The target is a DUF1484 family protein from Pseudomonadaceae, or possibly one domain of it. The binding site is helical and mixes nonpolar side chains, including methionine, isoleucine and leucine, with acidic and other polar ones. The binder is a 124-residue nanobody, numbered sequentially along its chain. All structures and binding effects here are predictions and could be mistaken.

Target sequence: MNRSIRNLRKTLDAVAANNEAAAVDVMRAIDQLGDELLCQRLLGIVHRLNQDASDLRQARDDVSVVLIKLA

Starting nanobody: QVQLVESGGGLVQPGGSLRLSCAASGFTFSNGGAGWFRQDPGKEREFVAALDWSDGSTAYADSVKGRFTISRDNAKNTLYLQMNNPKPEDTAVYYCARTPSLRTAYRTNLVAYWGQGTQVTVSS

Backbone model:
């Protein structure tokens, strides 16, 4: 695996991890709030952040599989 | 995909035991709460047990205290419910839940993710 692809995979991993960590932080904010409508909006953000992290990890895995088959 | 998947449900006799599992995919359990709920047809989901993933503290519904044990395995990213001495009134669909905290675990409208549910039937 060349250096450019390794760096791409590392970037995808880092952004996915950042999104997952942000979702946890938003969940901690929900724990402290009493406003039902704001909590529901924040849960929507939690869902989006986790889904984006999952999609980024899938992209990381897809890149590795394609390059192995072409190599 | 981001999801919780329960397993381990089925038919159990009174006095027996059953262990439910809940594996998370698309995210890692870390800080926050996780727990189990159950539901009879036509009723709202009822809190069973929860834990705080960071410090391991737990809470139980009075109806299951001393009989059910919630636990976790960080390495497998999995939550468990050990059901000892089950009774016919424990018959329900059991749902895994990801929650903001142990304090909010009983509030179903703040659950971030639900599993699909697994049926537990306790014979009479």
């Amino acid at each position: 695996m060349n250096r450019s692809i390794r760096n791409l995979r590392k970037t995808l991993d880092a952004v996915a991890a950042n999104n997952e960590a942000a979702a946890v932080d938003v969940m901690r904010a929900i724990d402290q709030l009493g406003d039902e409508l704001l909590c529901q909006r924040l849960l929507g953000i939690v869902h989006r952040l986790n889904q984006d992290a999952s999609d980024l990890r899938q992209a990381r895995d897809d890149v590795s599989v394609v390059l192995i088959k072409l190599a | 995909q981001v999801q919780l998947v329960e397993s381990g449900g089925g038919l159990v006799q009174p006095g027996g035991s059953l262990r439910l599992s809940c594996a998370a995919s698309g995210f890692t359990f870390s800080n926050g709460g996780a727990g189990w709920f159950r539901q009879d047809p036509g009723k709202e989901r009822e809190f069973v047990a929860a834990l705080d993933w960071s410090d391991g503290s737990t809470a139980y519904a009075d109806s299951v205290k001393g009989r059910f044990t919630i636990s976790r395995d960080n390495a497998k990213n999995t939550l468990y419910l050990q059901m000892n001495n089950p009774k016919p009134e424990d018959t329900a669909v059991y749902y895994c839940a990801r929650t903001p905290s142990l304090r909010t675990a009983y509030r179903t409208n703040l659950v971030a993710y639900w599993g699909q549910g697994t049926q537990v039937t306790v014979s009479s």

The starting design relies mostly on its CDR3 loop, which reaches target residues from Met27 to Asn50, while CDR1 meets the target's Glu20 and Val24. Each trial introduces one or two mutations into the parent, the best design so far.

## Trial 1: Asn109 and Tyr113

With Asn109→His and Tyr113→Trp, the predicted interface is far worse than the parent's. In the parent, Asn109 hydrogen-bonds to the target's Glu36 and Gln40, while Tyr113 lies against His47 and bonds to Asn50. Both replacements are larger and reposition their polar atoms, so either could spoil the fit. The variant cannot be placed reliably on the target.

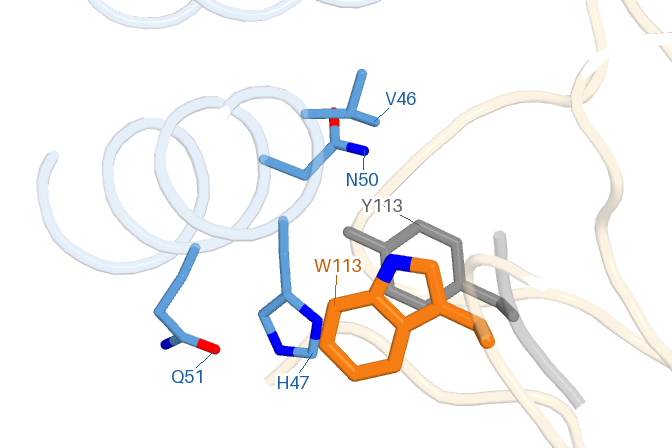
Tyr113→Trp near target His47 and Asn50, with the old side chain gray, the new one orange and target residues blue. The close-ups each come from a single predicted structure, whose polar contacts are dashed; the discussion ignores those that don't recur across predictions.

## Trial 2: Gly26 and Thr104

Gly26→Lys with Thr104→Ile yields a binder predicted to grip far less firmly. Gly26 in CDR1 only brushes the target's Asn50 and Arg57, and Thr104 in CDR3 grazes Asp31. Lysine may put like charges together, and isoleucine removes a hydroxyl near an acid, but no dependable structure emerges to test either idea.

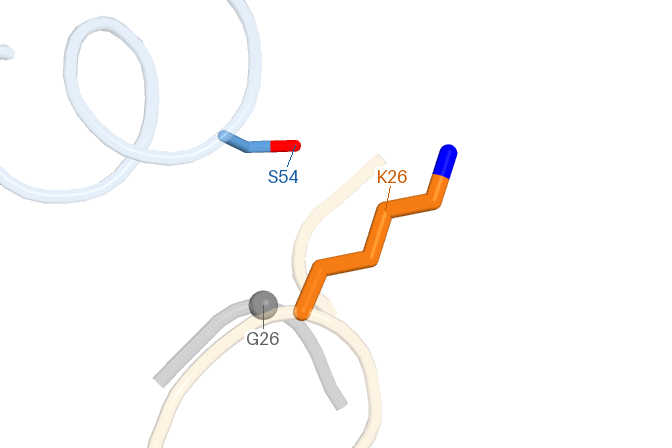
Gly26→Lys beside target Ser54.

## Trial 3: Arg103

Arg103→Val is predicted to be a large regression. The parent's arginine forms a salt bridge with the target's Asp31, which short, uncharged valine cannot replace. This single mutation leaves the binding orientation uncertain, suggesting that arginine helps anchor CDR3.

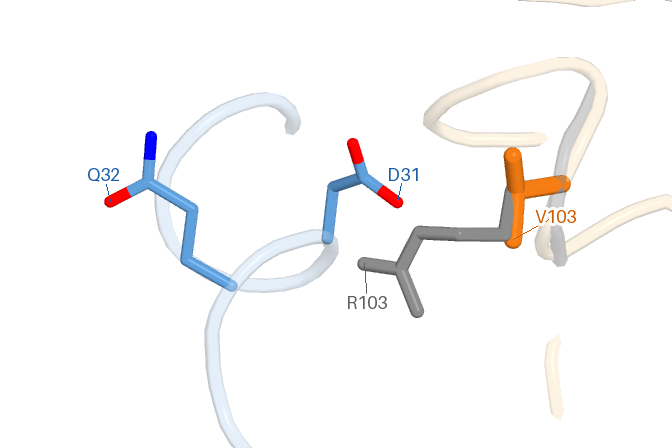
Arg103→Val, overlaid on the parent's pose, with target Asp31 and Gln32.

## Trial 4: Asn31

When Asn31→Gly is applied, binding should strengthen. The binder's Asn31, in CDR1, rests against the target's Val24, whereas glycine hardly reaches it. Meanwhile, Pro100 gains packing against the target's Met27. Removing a polar amide from a nonpolar neighbor may let the loops settle more favorably. This variant becomes the parent.

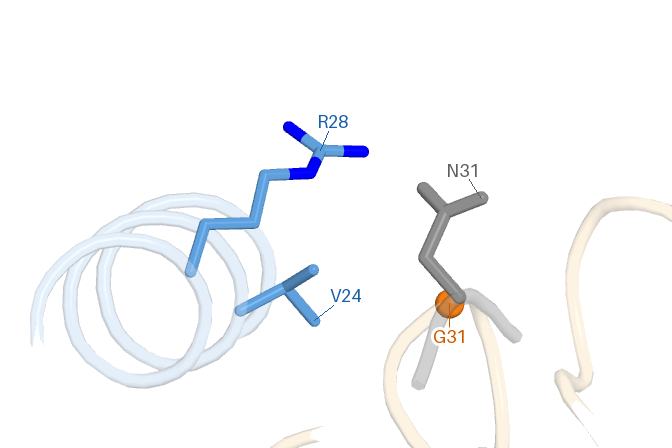
Asn31→Gly with target Val24 and Arg28.

## Trial 5: Thr99 and Pro100

The interface with Thr99→Leu and Pro100→Phe is likely to be much worse than the parent's. Thr99 lies at the edge of the target's Met27, and Pro100 sits against Met27 and Ile30. Larger hydrophobic residues suit these partners chemically, yet the model finds no convincing arrangement. Crowding or an altered loop shape could be responsible.

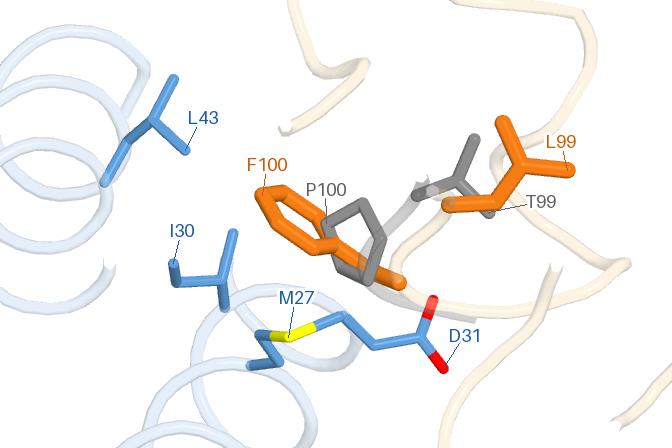
Thr99→Leu and Pro100→Phe with target Met27, Ile30, Asp31 and Leu43.

## Trial 6: Thr28 and Arg103

Thr28→Ser with Arg103→Pro is expected to loosen the binder's grip. Serine preserves the backbone hydrogen bond from position 28 to the target's Glu20. Proline, however, loses arginine's salt bridge, hydrogen bond and packing with Asp31, and the binder's Ser101 also stops packing there. A new backbone bond from the binder's Gly31 to the target's Arg28 apparently cannot compensate.

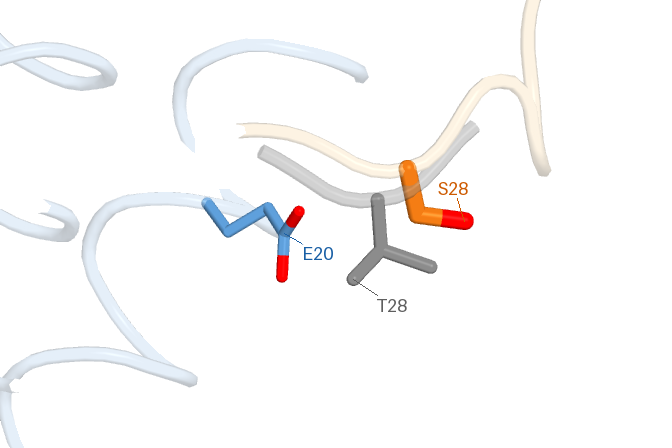
Thr28→Ser beside target Glu20.

## Trial 7: Phe27 and Arg107

Phe27→Tyr with Arg107→Leu marks a steep predicted decline. The binder's Phe27 only skims the target's Glu20 and Asn50, while Arg107 forms a salt bridge with Glu36. Leucine cannot pair with that acid, which is a plausible cause, but the complex is too uncertain to exclude an effect of the tyrosine.

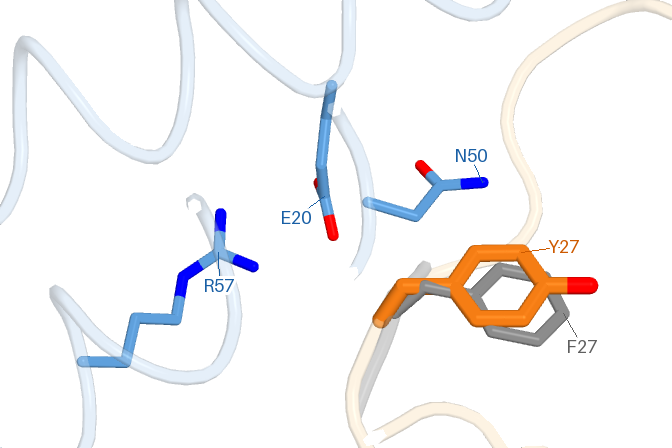
Phe27→Tyr, overlaid on the parent's pose, with target Glu20, Asn50 and Arg57.

## Trial 8: Ser30 and Thr104

With Ser30→Ile and Thr104→Arg, binding should weaken. Isoleucine, like serine, makes only glancing contact with the target's Val24. Arginine turns a marginal contact with Asp31 into packing, a salt bridge and a hydrogen bond to its backbone. These gains do not explain the outcome, and they show that an extra salt bridge does not guarantee a better design.

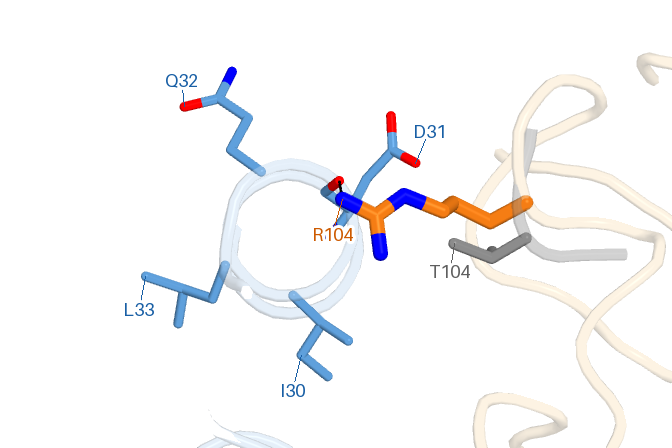
Thr104→Arg with target Ile30, Asp31, Gln32 and Leu33.

## Trial 9: Tyr113

Tyr113→Asn gives a predicted interface far inferior to the parent's. Tyrosine packs against the target's His47 and hydrogen-bonds to Asn50, but asparagine retains only a faint contact with His47. The binder's Thr28 also loses its bond to Glu20. Polarity alone seems insufficient here, where the ring probably supplies both surface and reach.

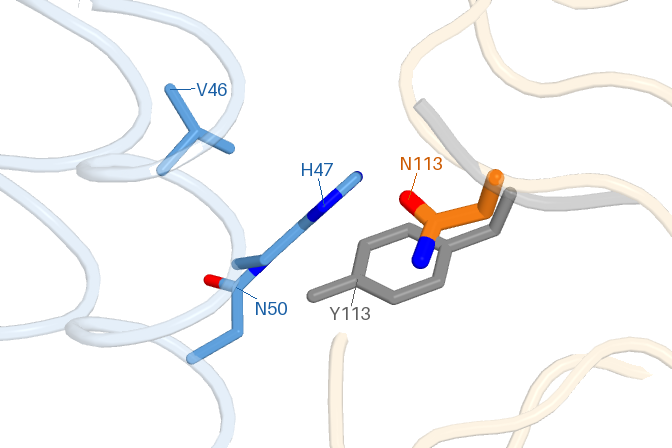
Tyr113→Asn with target Val46, His47 and Asn50.

## Trial 10: Phe29 and Pro100

Phe29→Leu with Pro100→Phe produces a much weaker modelled grip. Neither residue at position 29 makes lasting contact with the target. Phe100 keeps proline's contacts with the target's Met27 and Ile30 and adds Leu43. At the target's Asp31, Thr104 gains a hydrogen bond while Ser101 loses packing. These changes hardly account for the decline, which might instead reflect strain within either loop.

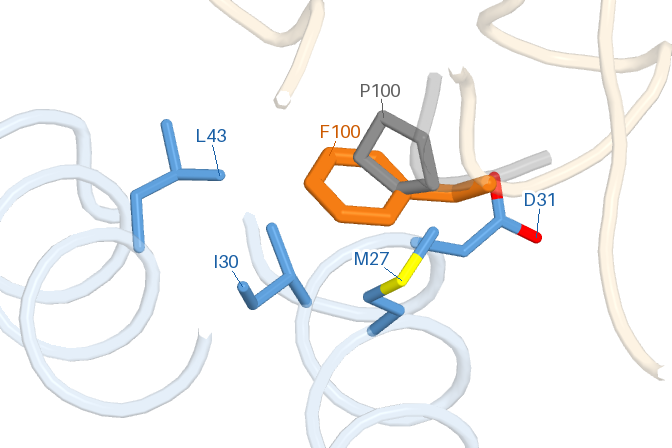
Pro100→Phe with target Met27, Ile30, Asp31 and Leu43.

## Trial 11: Arg103 and Leu110

Arg103→Pro with Leu110→Pro is a major predicted setback. The first mutation removes the arginine that engages the target's Asp31. The second replaces a leucine lying loosely among the target's Ile30, Glu36, Cys39, Gln40 and Leu43. Proline restricts the backbone and lacks an amide hydrogen, so two together may distort CDR3. No reliable complex is obtained.

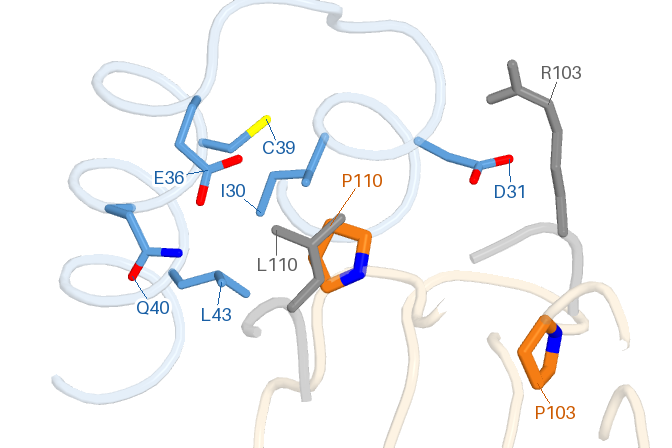
Arg103→Pro and Leu110→Pro with target Ile30, Asp31, Glu36, Cys39, Gln40 and Leu43.

## Trial 12: Pro100

Under Pro100→Val, predicted binding stays about the same. Valine preserves the packing against the target's Met27 and Ile30 and adds contact with Asp31. A compact nonpolar side chain therefore seems sufficient, even without proline's ring. The parent keeps Pro100.

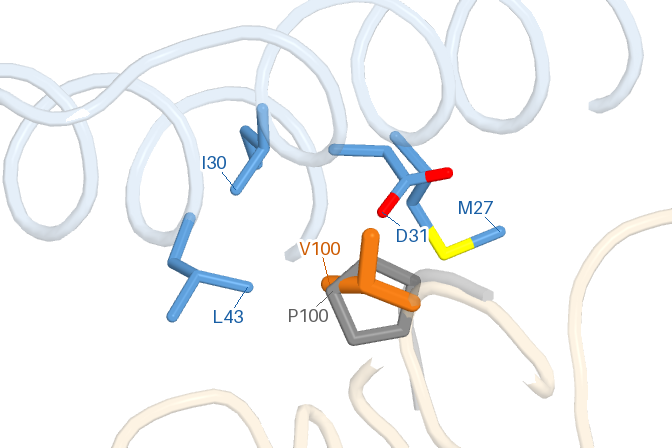
Pro100→Val with target Met27, Ile30, Asp31 and Leu43.

## Trial 13: Ser101 and Ala112

The interface with Ser101→Gly and Ala112→Val is likely better than the parent's. Valine keeps alanine's backbone hydrogen bond to the target's His47 and adds nonpolar packing against Leu43. Glycine gives up serine's hydrogen bond and packing with Asp31, but Arg103 and Thr104 form new hydrogen bonds to that residue. The framework's Val2 loses its packing on Asn50.

The benefit could come from the added packing, the rearrangement around Asp31, or both. The two mutations are carried forward together.

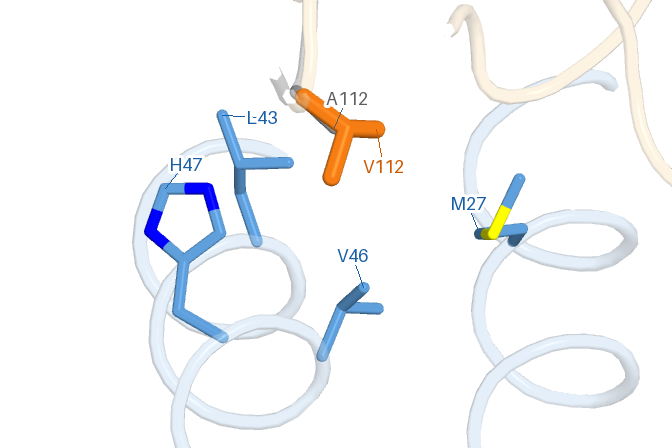
Ala112→Val with target Met27, Leu43, Val46 and His47.

## Trial 14: Gly26 and Val112

Gly26→Glu with Val112→Arg yields a binder expected to hold far less tightly. Glutamate loses glycine's light contacts with the target's Glu20, Ser54 and Arg57. Arginine still packs against Leu43 and adds hydrogen bonds to Gln40, but the backbone bond to His47 disappears.

Elsewhere, the binder's Gln1, Thr28 and Tyr113 lose their bonds to Ser54, Glu20 and Asn50, respectively. New contacts from Arg107, Leu110 and Tyr113 suggest that the binder has shifted, trading away more useful interactions.

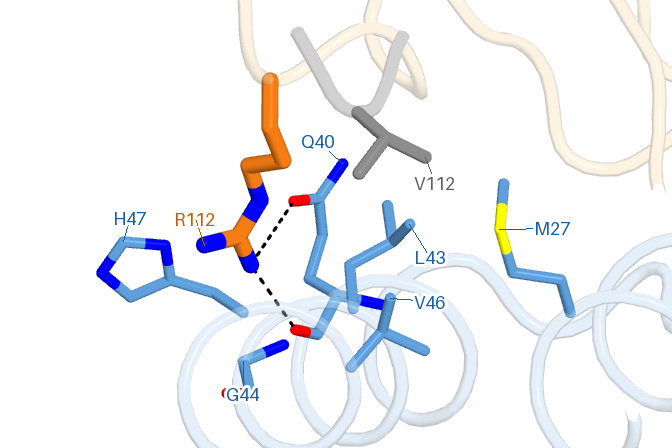
Val112→Arg with target Gln40, Leu43, Gly44 and His47.

## Trial 15: Gly101

Gly101→Ala brings essentially no predicted change. The added methyl group packs against the target's Asp31, which glycine only grazes, and Leu110 gains packing on Ile30. Either small residue appears acceptable, so glycine's flexibility is probably not essential. Gly101 stays in the parent.

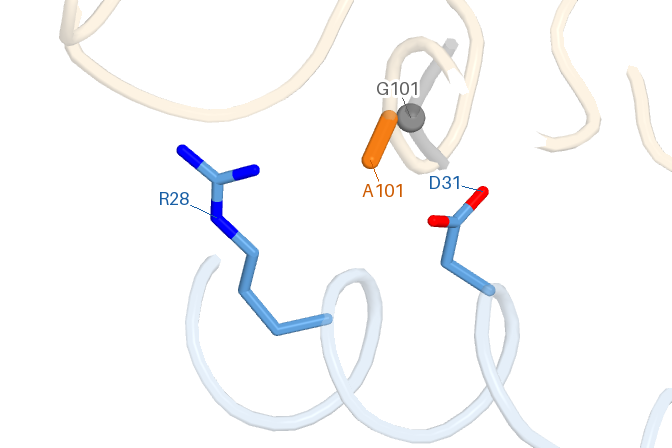
Gly101→Ala with target Arg28 and Asp31.

## Trial 16: Thr99 and Leu102

When Thr99→His and Leu102→Pro are applied, binding should strengthen. Before and after mutation, position 99 barely reaches the target's Met27 and position 102 barely reaches Asp31. The new contact is a hydrogen bond from the binder's Arg103 to Gln32. Proline may steady the loop in a useful shape, although its effect cannot be separated from histidine's. Both mutations join the parent.

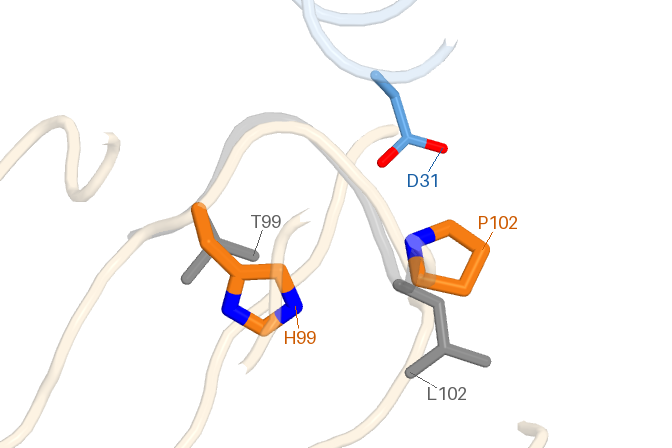
Thr99→His and Leu102→Pro with target Asp31.

## Trial 17: Arg103 and Thr104

With Arg103→Pro and Thr104→Ser, the computed interface is much poorer. In the parent, both residues pack against and hydrogen-bond to the target's Asp31, and arginine also bonds to Gln32. Neither replacement maintains contact. Since serine retains a hydroxyl, its disengagement suggests that this part of the loop has moved away.

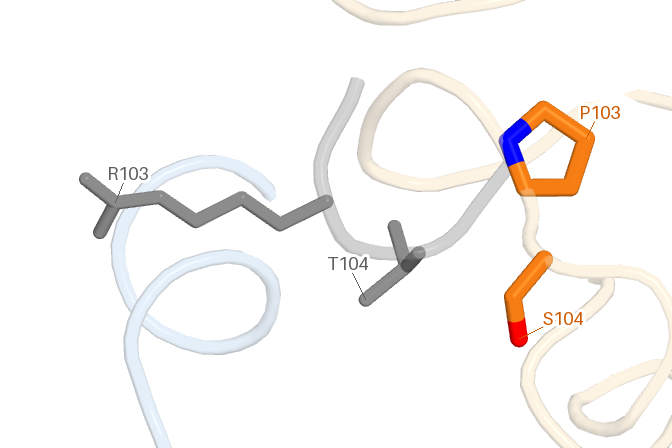
Arg103→Pro and Thr104→Ser, with the parent overlaid on the new pose and no target residue close enough to draw.

## Trial 18: Pro100 and Arg103

Pro100→Phe with Arg103→Pro is predicted to weaken the grip greatly. The pair puts a bulky ring where proline meets the target's Met27 and Ile30, and removes arginine's ability to bond with Asp31 and Gln32. The variant has no trustworthy placement. Both mutations have accompanied earlier declines, but neither has been tried alone.

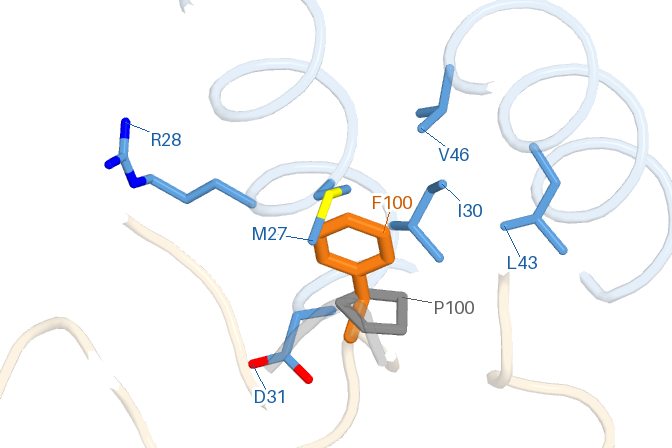
Pro100→Phe, overlaid on the parent's pose, with target Met27, Ile30, Asp31 and Leu43.

## Trial 19: Leu110 and Val111

Leu110→Ser with Val111→Arg is a severe predicted regression. Leu110 lightly touches a patch that includes the target's Ile30, Cys39 and Leu43, and Val111 also borders Leu43. A hydroxyl and a positive charge probably suit this nonpolar surface poorly, though the modelled complex is too uncertain to show how either sits.

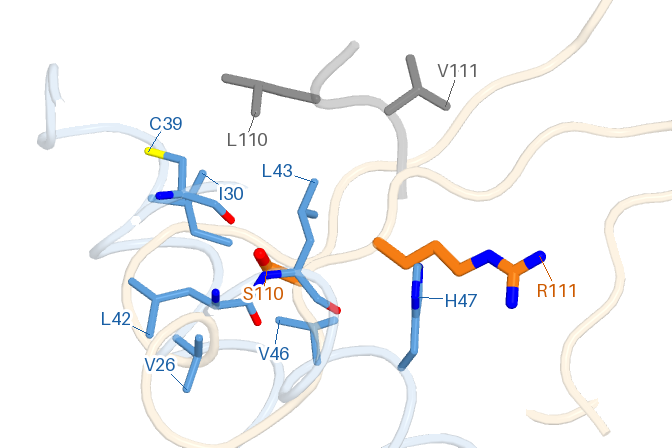
Leu110→Ser and Val111→Arg, overlaid on the parent's pose, with target Ile30, Cys39, Leu42 and Leu43.

## What the predictions favor

The best design is the variant from trial 16, which carries Asn31→Gly, Thr99→His, Ser101→Gly, Leu102→Pro and Ala112→Val. It has a confidently modelled interface and is predicted to bind far better than the starting nanobody.

Final nanobody: QVQLVESGGGLVQPGGSLRLSCAASGFTFSGGGAGWFRQDPGKEREFVAALDWSDGSTAYADSVKGRFTISRDNAKNTLYLQMNNPKPEDTAVYYCARHPGPRTAYRTNLVVYWGQGTQVTVSS

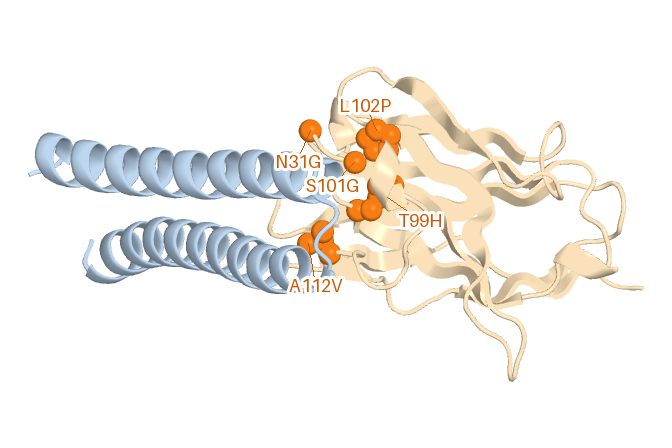
The final complex, with the target pale blue, the binder pale orange and the mutated side chains as orange spheres.

The predictions favor a CDR3 that covers the target's nonpolar patch and bonds to the polar residues around it. On the patch, Arg98 rests against the target's Met27, a compact proline or valine at position 100 meets Met27 and Ile30, and Val112 meets Leu43 while its backbone bonds to His47. Positions 110 and 111 are probably best left hydrophobic.

Around the patch, the predictions favor Arg103 and Thr104 at the target's Asp31, with the arginine also reaching Gln32. Arg107 and Asn109 engage Glu36, and the backbone of Asn109 bonds to Gln40. Tyr113 supplies a ring for His47 and a hydrogen bond for Asn50, assisted by Val2. Thr28 holds Glu20 through its backbone. Small residues suit the binder's positions 31 and 101: glycine at the former, and glycine or alanine at the latter.

The clearest changes to avoid are Arg103→Val and Tyr113→Asn, each strongly unfavorable on its own. Proline at 103, phenylalanine at 100, a charge at 26 or 112, and loss of Arg107 are also suspect, although each appears only alongside another mutation. Added bulk or an extra contact is no assurance of better predicted binding, and the favored design preserves its main anchors while adjusting the residues beside them.